The starting design is a 92-residue minibinder that lays two helices against a largely helical patch of its target, a YgjP-like metallopeptidase domain-containing protein from the Parcubacteria group.

Target sequence: MNMKRRKRFCNSYKELAINFADNRIKYFNSFYNFKINRIAIKNTSTRWGSCSSKKNLNFNYKIIFLKPKLADYLIVHELCHLGELNHSKRFWALVKQTIPDYGIINKELRRIPVKNV

Starting binder: NDDDDEEQPPENRMSDATFDAIHKKLETVVAILQDALIAKGTKPASEAWEIAVKALKAIAKNNKRKFKRLLKQLKAAGVPALNKEIAEMEAL

Predicted starting complex, target first:
């Protein structure tokens, strides 16, 4: 694909992804009330999402190719890092508040590396 | 080049205007299906989701024939909420 086509696709998919992420974060954060500094869409080959210590949430644009339940779990996963950075019992208790079946969803997602999508 | 980077021949490409219009309508389809599957998925909505994702990828490659085939499959999935967008894409 030439650079012109890649740029057009990247912008369009990022727009769909940020609209999804903003909508779902507004919904889920109504239960948590965390402070969020920034939400951004990234194009990396390895990560579905991240949360920085500065409260920046990042999501891969490819979340729009995932089943919405998997994408919601990724949203909640990074959102809950605002309450607990480590994958402790407290972290999973936060996730369980809105995604009670997170264990099944996490197993399914582990079978879907970003590079395969 | 792999399949993702393969350039389509001119006769299998959409004009920029048609591409932009279809891509925007397909984004609406994806958003409708996201909402449907989040609320309570049905078998037709789940099938339509898989087809819509493939259609997004076909548009990314500007593959007109593959997109038109997927659009027929999307219509056949029988999700009434998509009828308006499907009809508009068929007209383009």
């Amino acid at each position: 694909m030439n650079m012109k086509r890649r740029k057009r696709f990247c912008n369009s998919y990022k727009e769909l992804a940020i609209n999804f992420a903003d909508n779902r974060i507004k919904y889920f954060n109504s239960f948590y009330n965390f402070k969020i500094n920034r939400i951004a869409i990234k194009n990396t080959s390895t990560r579905w999402g991240s949360c920085s210590s500065k409260k920046n949430l990042n999501f891969n644009y490819k979340i729009i190719f995932l089943k919405p339940k998997l994408a919601d779990y990724l949203i909640v996963h990074e959102l809950c890092h605002l309450g607990e950075l480590n994958h402790s019992k407290r972290f999973w208790a936060l996730v369980k508040q809105t995604i009670p079946d997170y264990g099944i969803i996490n197993k399914e997602l582990r079978r879907i590396p970003v590079k395969n999508v | 080049n792999d399949d993702d980077d393969e350039e389509q021949p001119p006769e299998n490409r959409m004009s920029d205007a048609t591409f932009d219009a279809i891509h925007k309508k397909l984004e609406t389809v994806v958003a409708i299906l996201q909402d449907a599957l989040i609320a309570k998925g049905t078998k037709p909505a789940s099938e339509a989701w898989e087809i819509a994702v493939k259609a997004l990828k076909a548009i990314a490659k500007n593959n007109k024939r593959k997109f038109k085939r997927l659009l027929k499959q999307l219509k056949a999935a029988g999700v009434p909420a998509l009828n308006k967008e499907i009809a508009e894409m068929e007209a383009l």

The binder's first helix runs from the target's Arg8 and Phe9, past Ser12 and Leu16, to Phe20, Arg24 and Pro68. Its second helix covers target Phe9, Tyr13 and the stretch from Ile64 to Pro68. All structures here are modeled, so every effect on binding is a prediction, not a measurement.

Each design makes one or two swaps in the best binder so far, called the reference.

## Design 1: Val30 to Thr

Problem: Val30, in the binder's first helix, rests on target Leu16. What happens when it becomes Thr?

Solution: Predicted affinity falls. Thr30 holds no steady contact, the binder shifts, and its Trp49 loses target Leu66. Thr resembles Val in shape but trades a methyl for a hydroxyl, probably a poor partner for leucine.

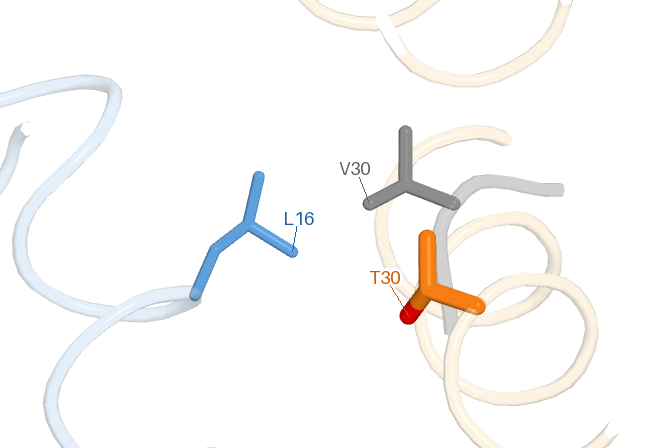
Val30 to Thr beside target Leu16, with the old side chain in gray, the new one in orange and target residues in blue. Each close-up shows one of several predicted models, with close polar atoms joined by dashes; the text goes by what most predictions agree on, which may be fewer bonds.

## Design 2: Gln34 to Met

Problem: One turn along, binder Gln34 lies against target Phe20 and Pro68. How does Met fare there?

Solution: The swap lowers predicted affinity. Met34 keeps target Phe20 but meets Asn19 in place of Pro68. The binder moves, and its Leu37 and Ile38 also leave Pro68, which may explain the cost.

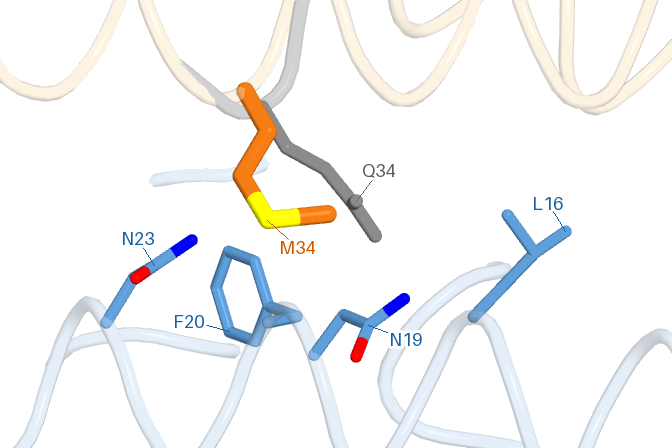
Gln34 to Met with target Leu16, Asn19, Phe20 and Asn23, the old binder overlaid on the new pose.

## Design 3: Trp49 to Phe

Problem: Trp49, in the binder's second helix, spans target Ile64 through Pro68. What does the smaller ring of Phe do?

Solution: Predicted affinity rises sharply, and this becomes the reference. Phe49 keeps target Phe65, Leu66 and Lys67. That lysine gains a hydrogen bond from binder Ser46 and a salt bridge from Glu50, although binder His23 loses its hydrogen bond to target Ser12. The smaller ring plausibly lets the helix settle against Lys67.

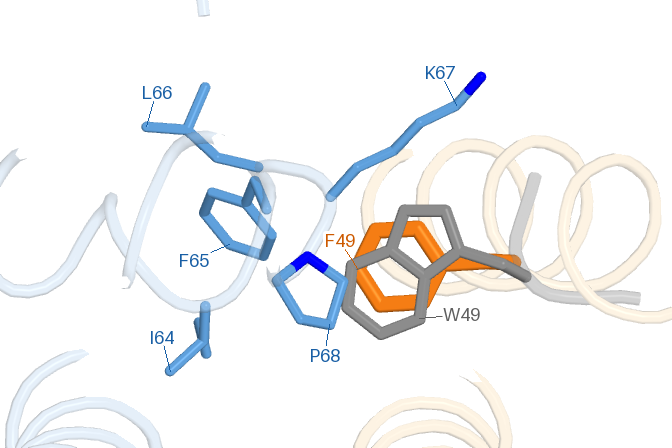
Trp49 to Phe with target Ile64 through Pro68.

## Design 4: Glu27 to Leu

Problem: Binder Glu27, in the first helix, hydrogen bonds to target Ser12 and touches Leu16. What follows from swapping it for Leu?

Solution: Predicted affinity rises, so Leu27 joins the reference. It nestles against target Ser12 and Tyr13. Burying a nonpolar side chain here probably costs less than burying a charge, enough to outweigh the lost hydrogen bond.

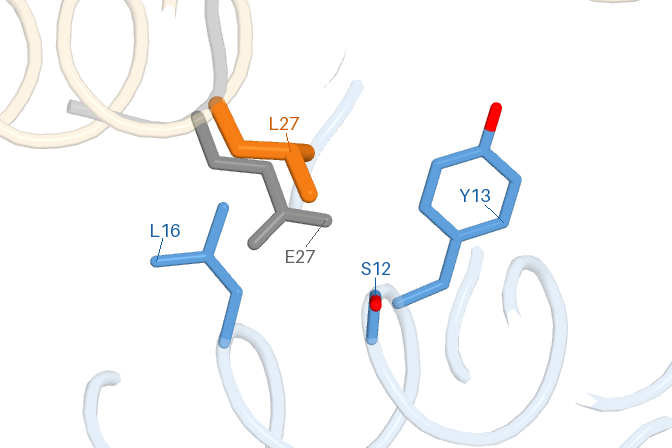
Glu27 to Leu with target Ser12, Tyr13 and Leu16.

## Design 5: Phe19 to Trp, Gln34 to Ile

Problem: Binder Phe19 now touches target Arg5 and Phe9, while Gln34 still meets Phe20 and Pro68. How do Trp19 and Ile34 compare?

Solution: Together they lower predicted affinity. Both keep the same partners, but the binder's Val30, Ile38 and Ser46 lose their links to target Leu16, Pro68 and Lys67, respectively. The new shapes may disturb packing elsewhere, though neither swap can be blamed alone.

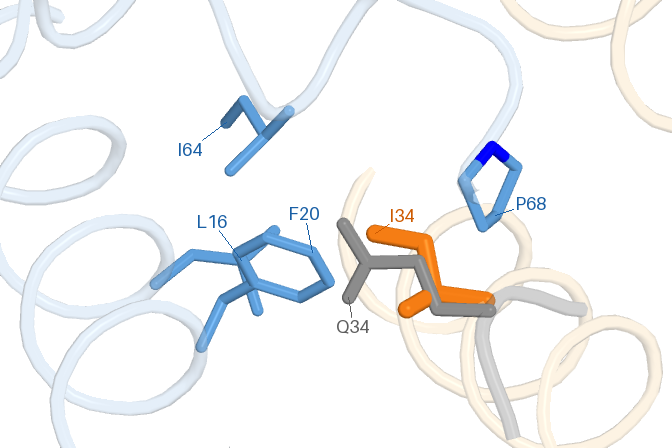
Gln34 to Ile with target Leu16, Phe20, Ile64 and Pro68.

## Design 6: Phe49 to Asp

Problem: Binder Phe49 sits against target Phe65, Leu66 and Lys67. What if it becomes a negatively charged Asp?

Solution: Predicted affinity falls steeply. Asp49 only grazes target Pro68 and forms no salt bridge with Lys67. The binder shifts, pulling its Gln34 and Leu37 off Pro68. This patch seems to need a broad nonpolar face, which a short carboxylate cannot supply.

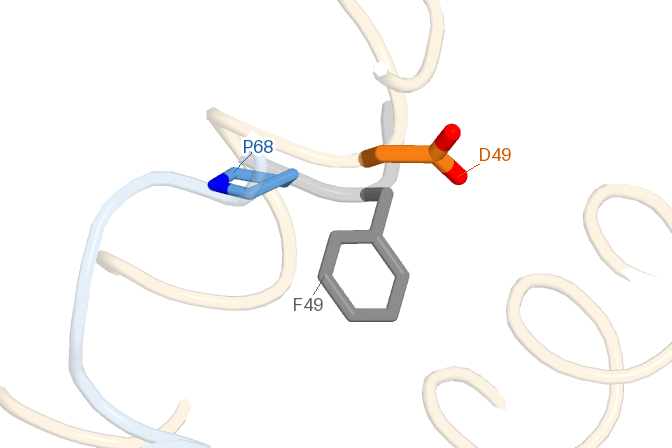
Phe49 to Asp with target Pro68, the old binder overlaid on the new pose.

## Design 7: Phe49 to Asp, Val53 to Leu

Problem: Binder Val53 shares target Phe65 with Phe49. What happens when Asp49 is paired with the larger Leu53?

Solution: Again there is a large fall in predicted affinity. The binder cannot be placed reliably, so no new contacts can be read. Asp49 is the likely cause, given its effect alone, and Leu53 does not rescue it.

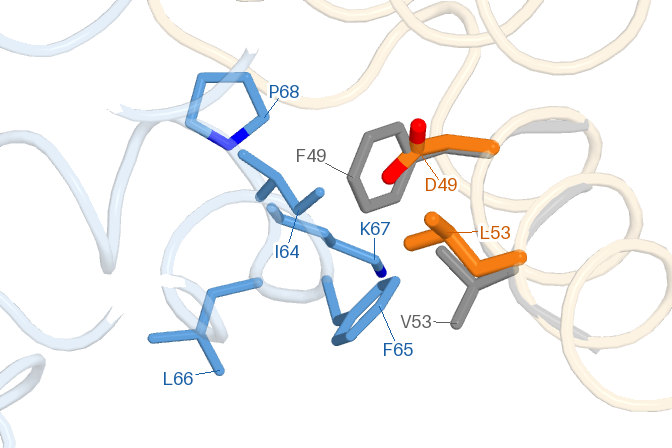
Phe49 to Asp and Val53 to Leu, overlaid on the reference pose, with target Ile64 through Pro68.

## Design 8: His23 to Trp, Gln34 to Met

Problem: In the binder's first helix, His23 touches target Phe9, and Gln34 touches Phe20 and Pro68. What comes of Trp23 with Met34?

Solution: Predicted affinity falls a long way. Trp23 adds target Tyr13 and a hydrogen bond to Ser12, and Met34 adds Ile64. However, binder Ser46 and Glu50 both release target Lys67, a loss that may outweigh the added packing. Met34 is unfavorable alone in the starting binder, but its share here is unknown.

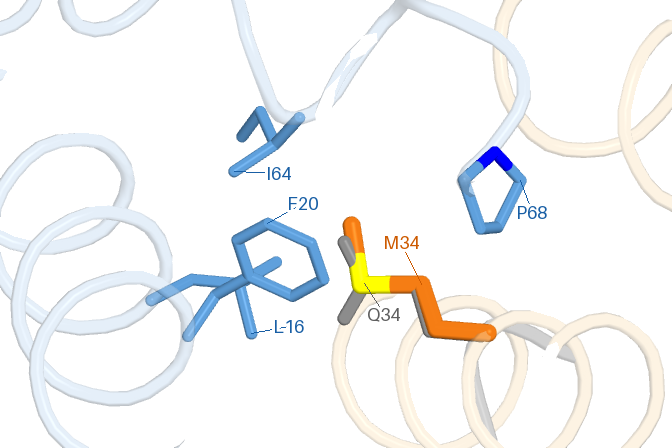
Gln34 to Met with target Leu16, Phe20, Ile64 and Pro68.

## Design 9: Lys57 to Met

Problem: Lys57, in the binder's second helix, now just brushes target Val117. Does an uncharged Met make a difference?

Solution: It does, and predicted affinity falls. Met57 finds no lasting partner, but so small a change in contacts does little to explain the result.

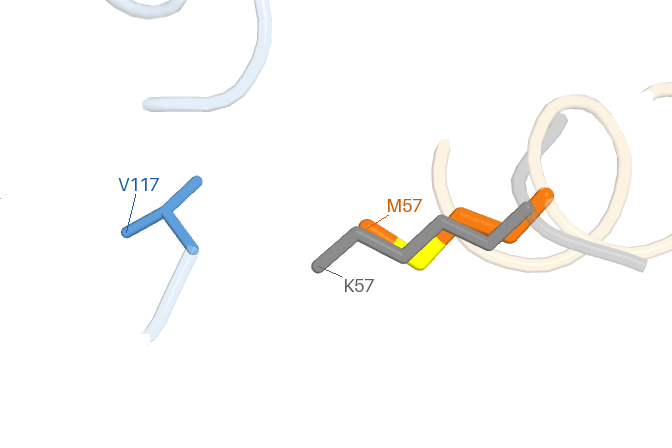
Lys57 to Met with target Val117.

## Design 10: Ser46 to Thr, Leu56 to Val

Problem: On the same helix, binder Ser46 hydrogen bonds to target Lys67, and Leu56 leans on target Phe65. What do Thr46 and Val56 change?

Solution: Predicted affinity holds about level, and the reference stays. Thr46 hardly reaches Lys67, and binder Glu50 loses its salt bridge. Meanwhile Val56 keeps Phe65 and adds target Tyr13, which also gains a hydrogen bond from binder His23. Gains and losses may cancel.

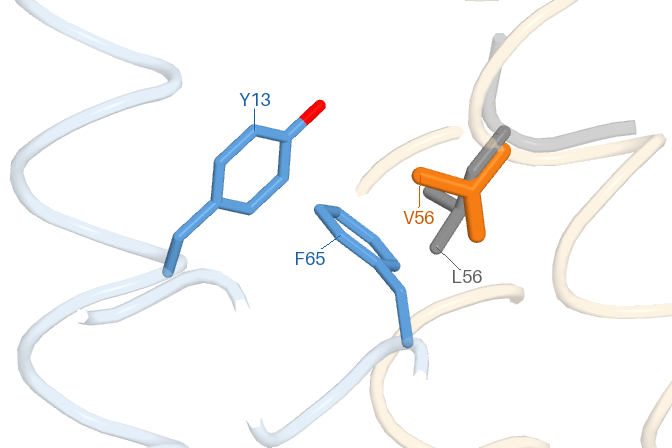
Leu56 to Val with target Tyr13 and Phe65.

## Design 11: Lys57 to Trp

Problem: Binder Lys57 makes only that glancing contact with target Val117. How does a large aromatic Trp do in its place?

Solution: Predicted affinity falls, even though Trp57 reaches target Phe9 and Phe65. Both Met and Trp remove a positive charge, so the lysine's charge or its ease in water may matter more than extra packing.

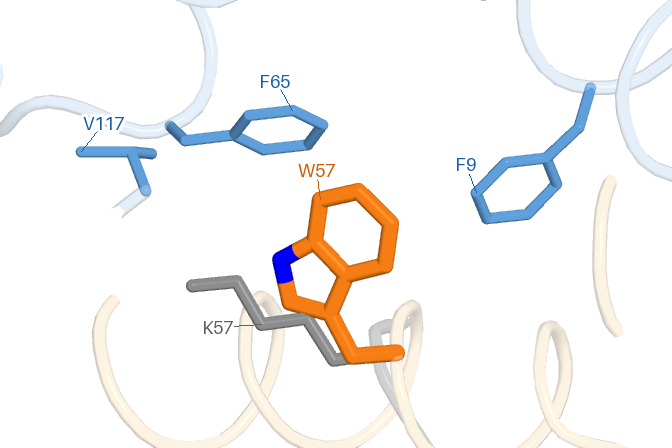
Lys57 to Trp with target Phe9, Phe65 and Val117.

## Design 12: Phe19 to Leu, Ala60 to Glu

Problem: Binder Phe19 contacts target Arg5 and Phe9, and Ala60 meets Phe9 from the second helix. What is the effect of Leu19 with Glu60?

Solution: The pair raises predicted affinity, and both swaps enter the reference. Leu19 keeps only Arg5, while Glu60 lies along target Phe9 and Tyr13 and hydrogen bonds to the tyrosine. Binder His23 also bonds to Tyr13, Leu56 presses against it, and Ile59 reaches Phe9. A closer fit around these two rings is the likely gain, though neither swap is tested alone.

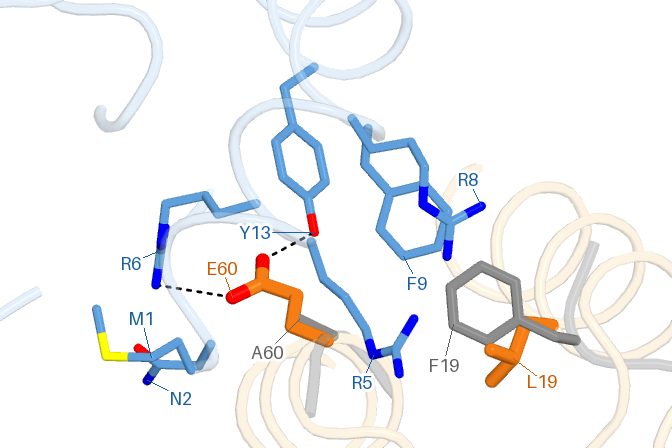
Ala60 to Glu and Phe19 to Leu, with target residues including Arg5, Arg8, Phe9 and Tyr13.

## Design 13: Asp5 to Glu

Problem: Asp5, in the binder's opening loop, has no stable target contact. Does lengthening it to Glu matter?

Solution: Predicted affinity is essentially unchanged, and Asp5 stays. Glu5 carries the same charge and likewise finds no partner.

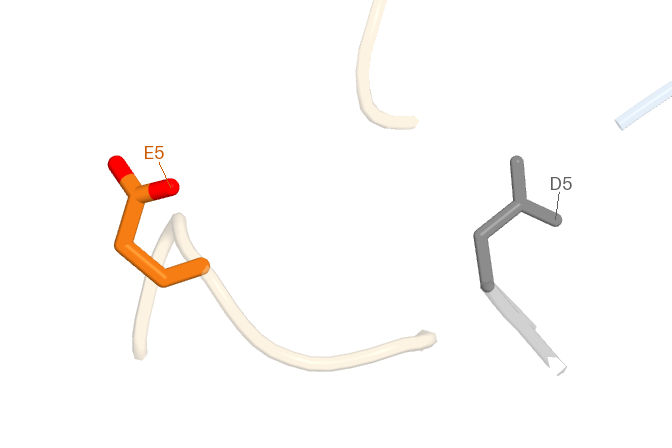
Asp5 to Glu, the old binder overlaid on the new pose, with no target residue near enough to draw.

## Design 14: His23 to Phe

Problem: Binder His23 now touches target Phe9 and hydrogen bonds to Tyr13. How does the nonpolar ring of Phe compare?

Solution: The two are about even in predicted affinity, so His23 remains. Phe23 contacts target Phe9, Ser12 and Tyr13, while binder Leu56 slips off target Phe65. Broader ring packing may offset the missing hydrogen bond.

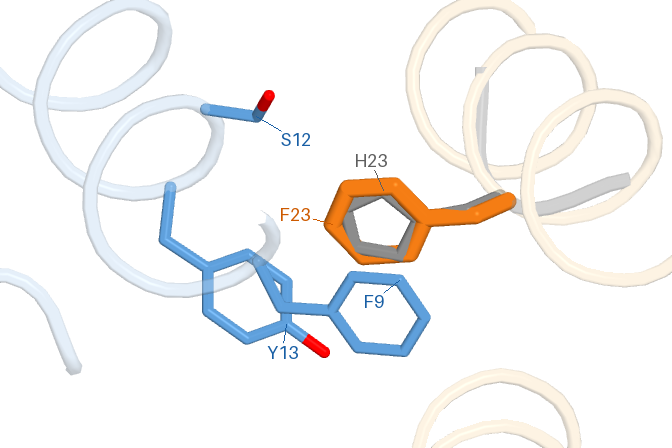
His23 to Phe with target Phe9, Ser12 and Tyr13.

## Design 15: Lys61 to Gly

Problem: Lys61, in the binder's second helix, has no regular target partner. What happens when Gly removes its side chain?

Solution: Predicted affinity barely moves, and the swap is not kept. Gly61 skims target Asn2 and Arg5, and binder Asp16 gains a salt bridge to target Arg8. Such pairs at an interface's edge often add little.

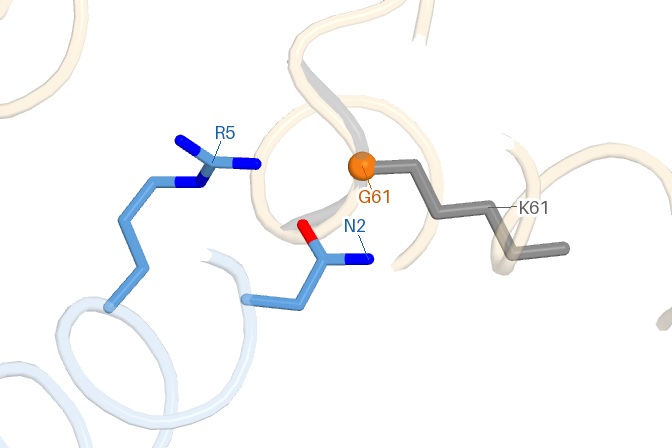
Lys61 to Gly with target Asn2 and Arg5.

## Design 16: Glu7 to Pro

Problem: Binder Glu7 sits in the opening loop without a steady target contact. What does a rigid Pro do there?

Solution: The reference stands, with predicted affinity much the same. Pro7 also makes no lasting contact, so stiffening this spot probably leaves the interface alone.

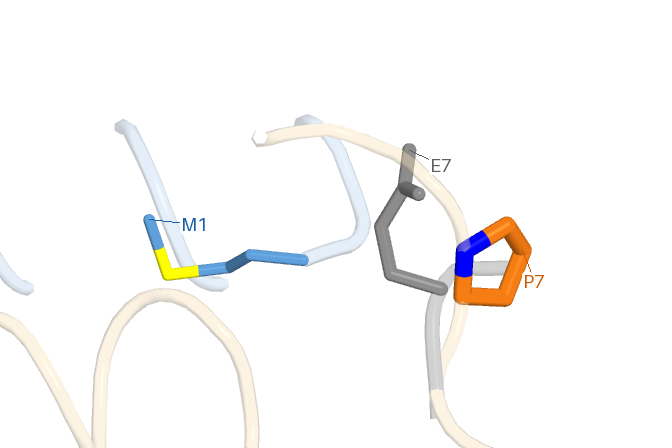
Glu7 to Pro with target Met1.

## Design 17: Ser46 to Asn

Problem: Binder Ser46 hydrogen bonds to target Lys67. How does the longer, still polar Asn fare?

Solution: Predicted affinity stays about level, and Ser46 is retained. Asn46 only brushes Lys67, while target Pro68 trades binder Ile38 for Phe49. The serine's hydrogen bond appears dispensable on its own.

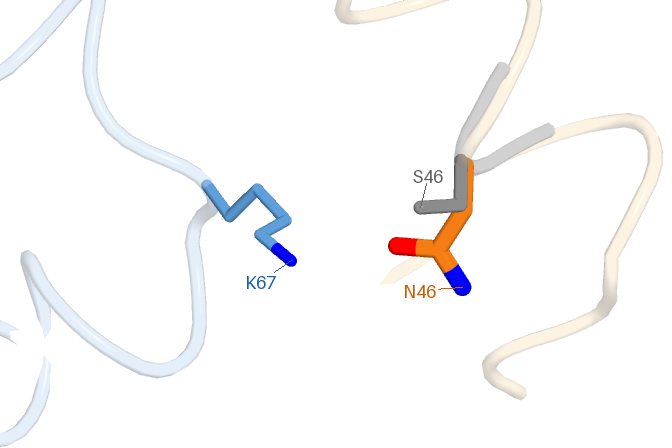
Ser46 to Asn with target Lys67.

## Design 18: Asp5 to Ala

Problem: Binder Asp5 still has no steady partner on the target. Does removing its charge with Ala change anything?

Solution: Little changes in predicted affinity, and the reference is kept. Ala5 makes no stable contact either, suggesting, as Glu5 does, that this position contributes little.

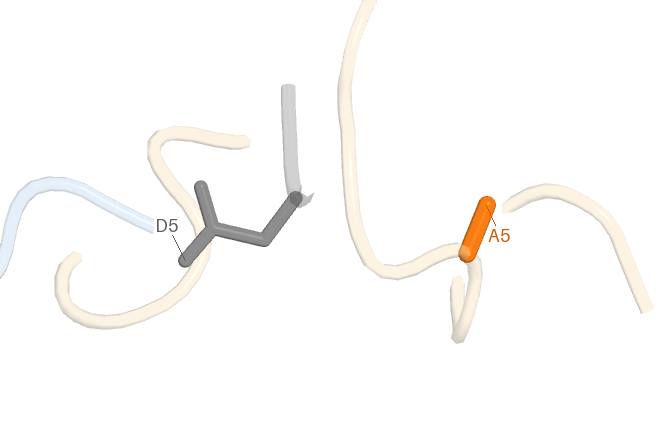
Asp5 to Ala, the old binder overlaid on the new pose, with no target residue near enough to draw.

## What this target wants

The best binder overall is design 12, which carries Phe19 to Leu, Glu27 to Leu, Trp49 to Phe and Ala60 to Glu. Its predicted affinity is far above that of the start, and its interface is modeled with confidence.

Final binder: NDDDDEEQPPENRMSDATLDAIHKKLLTVVAILQDALIAKGTKPASEAFEIAVKALKAIEKNNKRKFKRLLKQLKAAGVPALNKEIAEMEAL

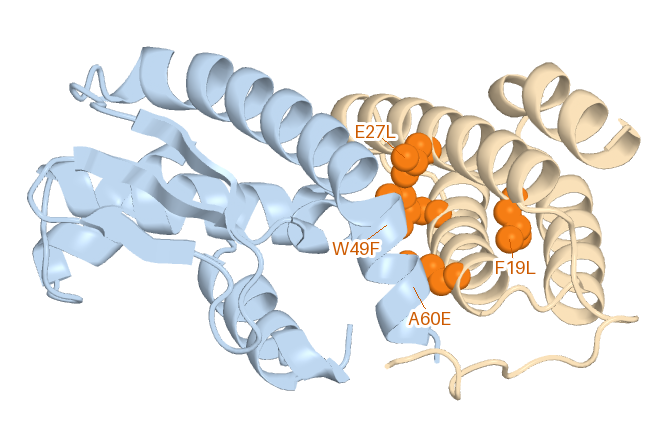
The whole final complex, with the target in pale blue, the binder in pale orange and side chains that differ from the start as orange spheres.

At target Phe65 through Lys67, the predictions favor a compact aromatic at binder position 49, where Phe does far better than either Trp or Asp. Binder Val53 shares Phe65, while Glu50 and Ser46 engage Lys67, with some freedom in the polar residue at 46.

Along target Ser12, Tyr13 and Leu16, they favor nonpolar binder residues, Leu27 and Val30. Binder Gln34, Leu37 and Ile38 then cover target Pro68, and every design that replaces Gln34 loses predicted affinity. Around target Phe9 and Tyr13, the preferred binder pairs Leu19 with Glu60 and has a modest ring, His or Phe, at 23.

The predictions argue against an acid at binder position 27 or 49, Thr at 30, and Met or Trp in place of Lys57. The loop swaps at 5 and 7 make little difference. Extra contact alone is a poor guide, since Trp at 49 or 57 touches more of the target yet gives lower predicted affinity.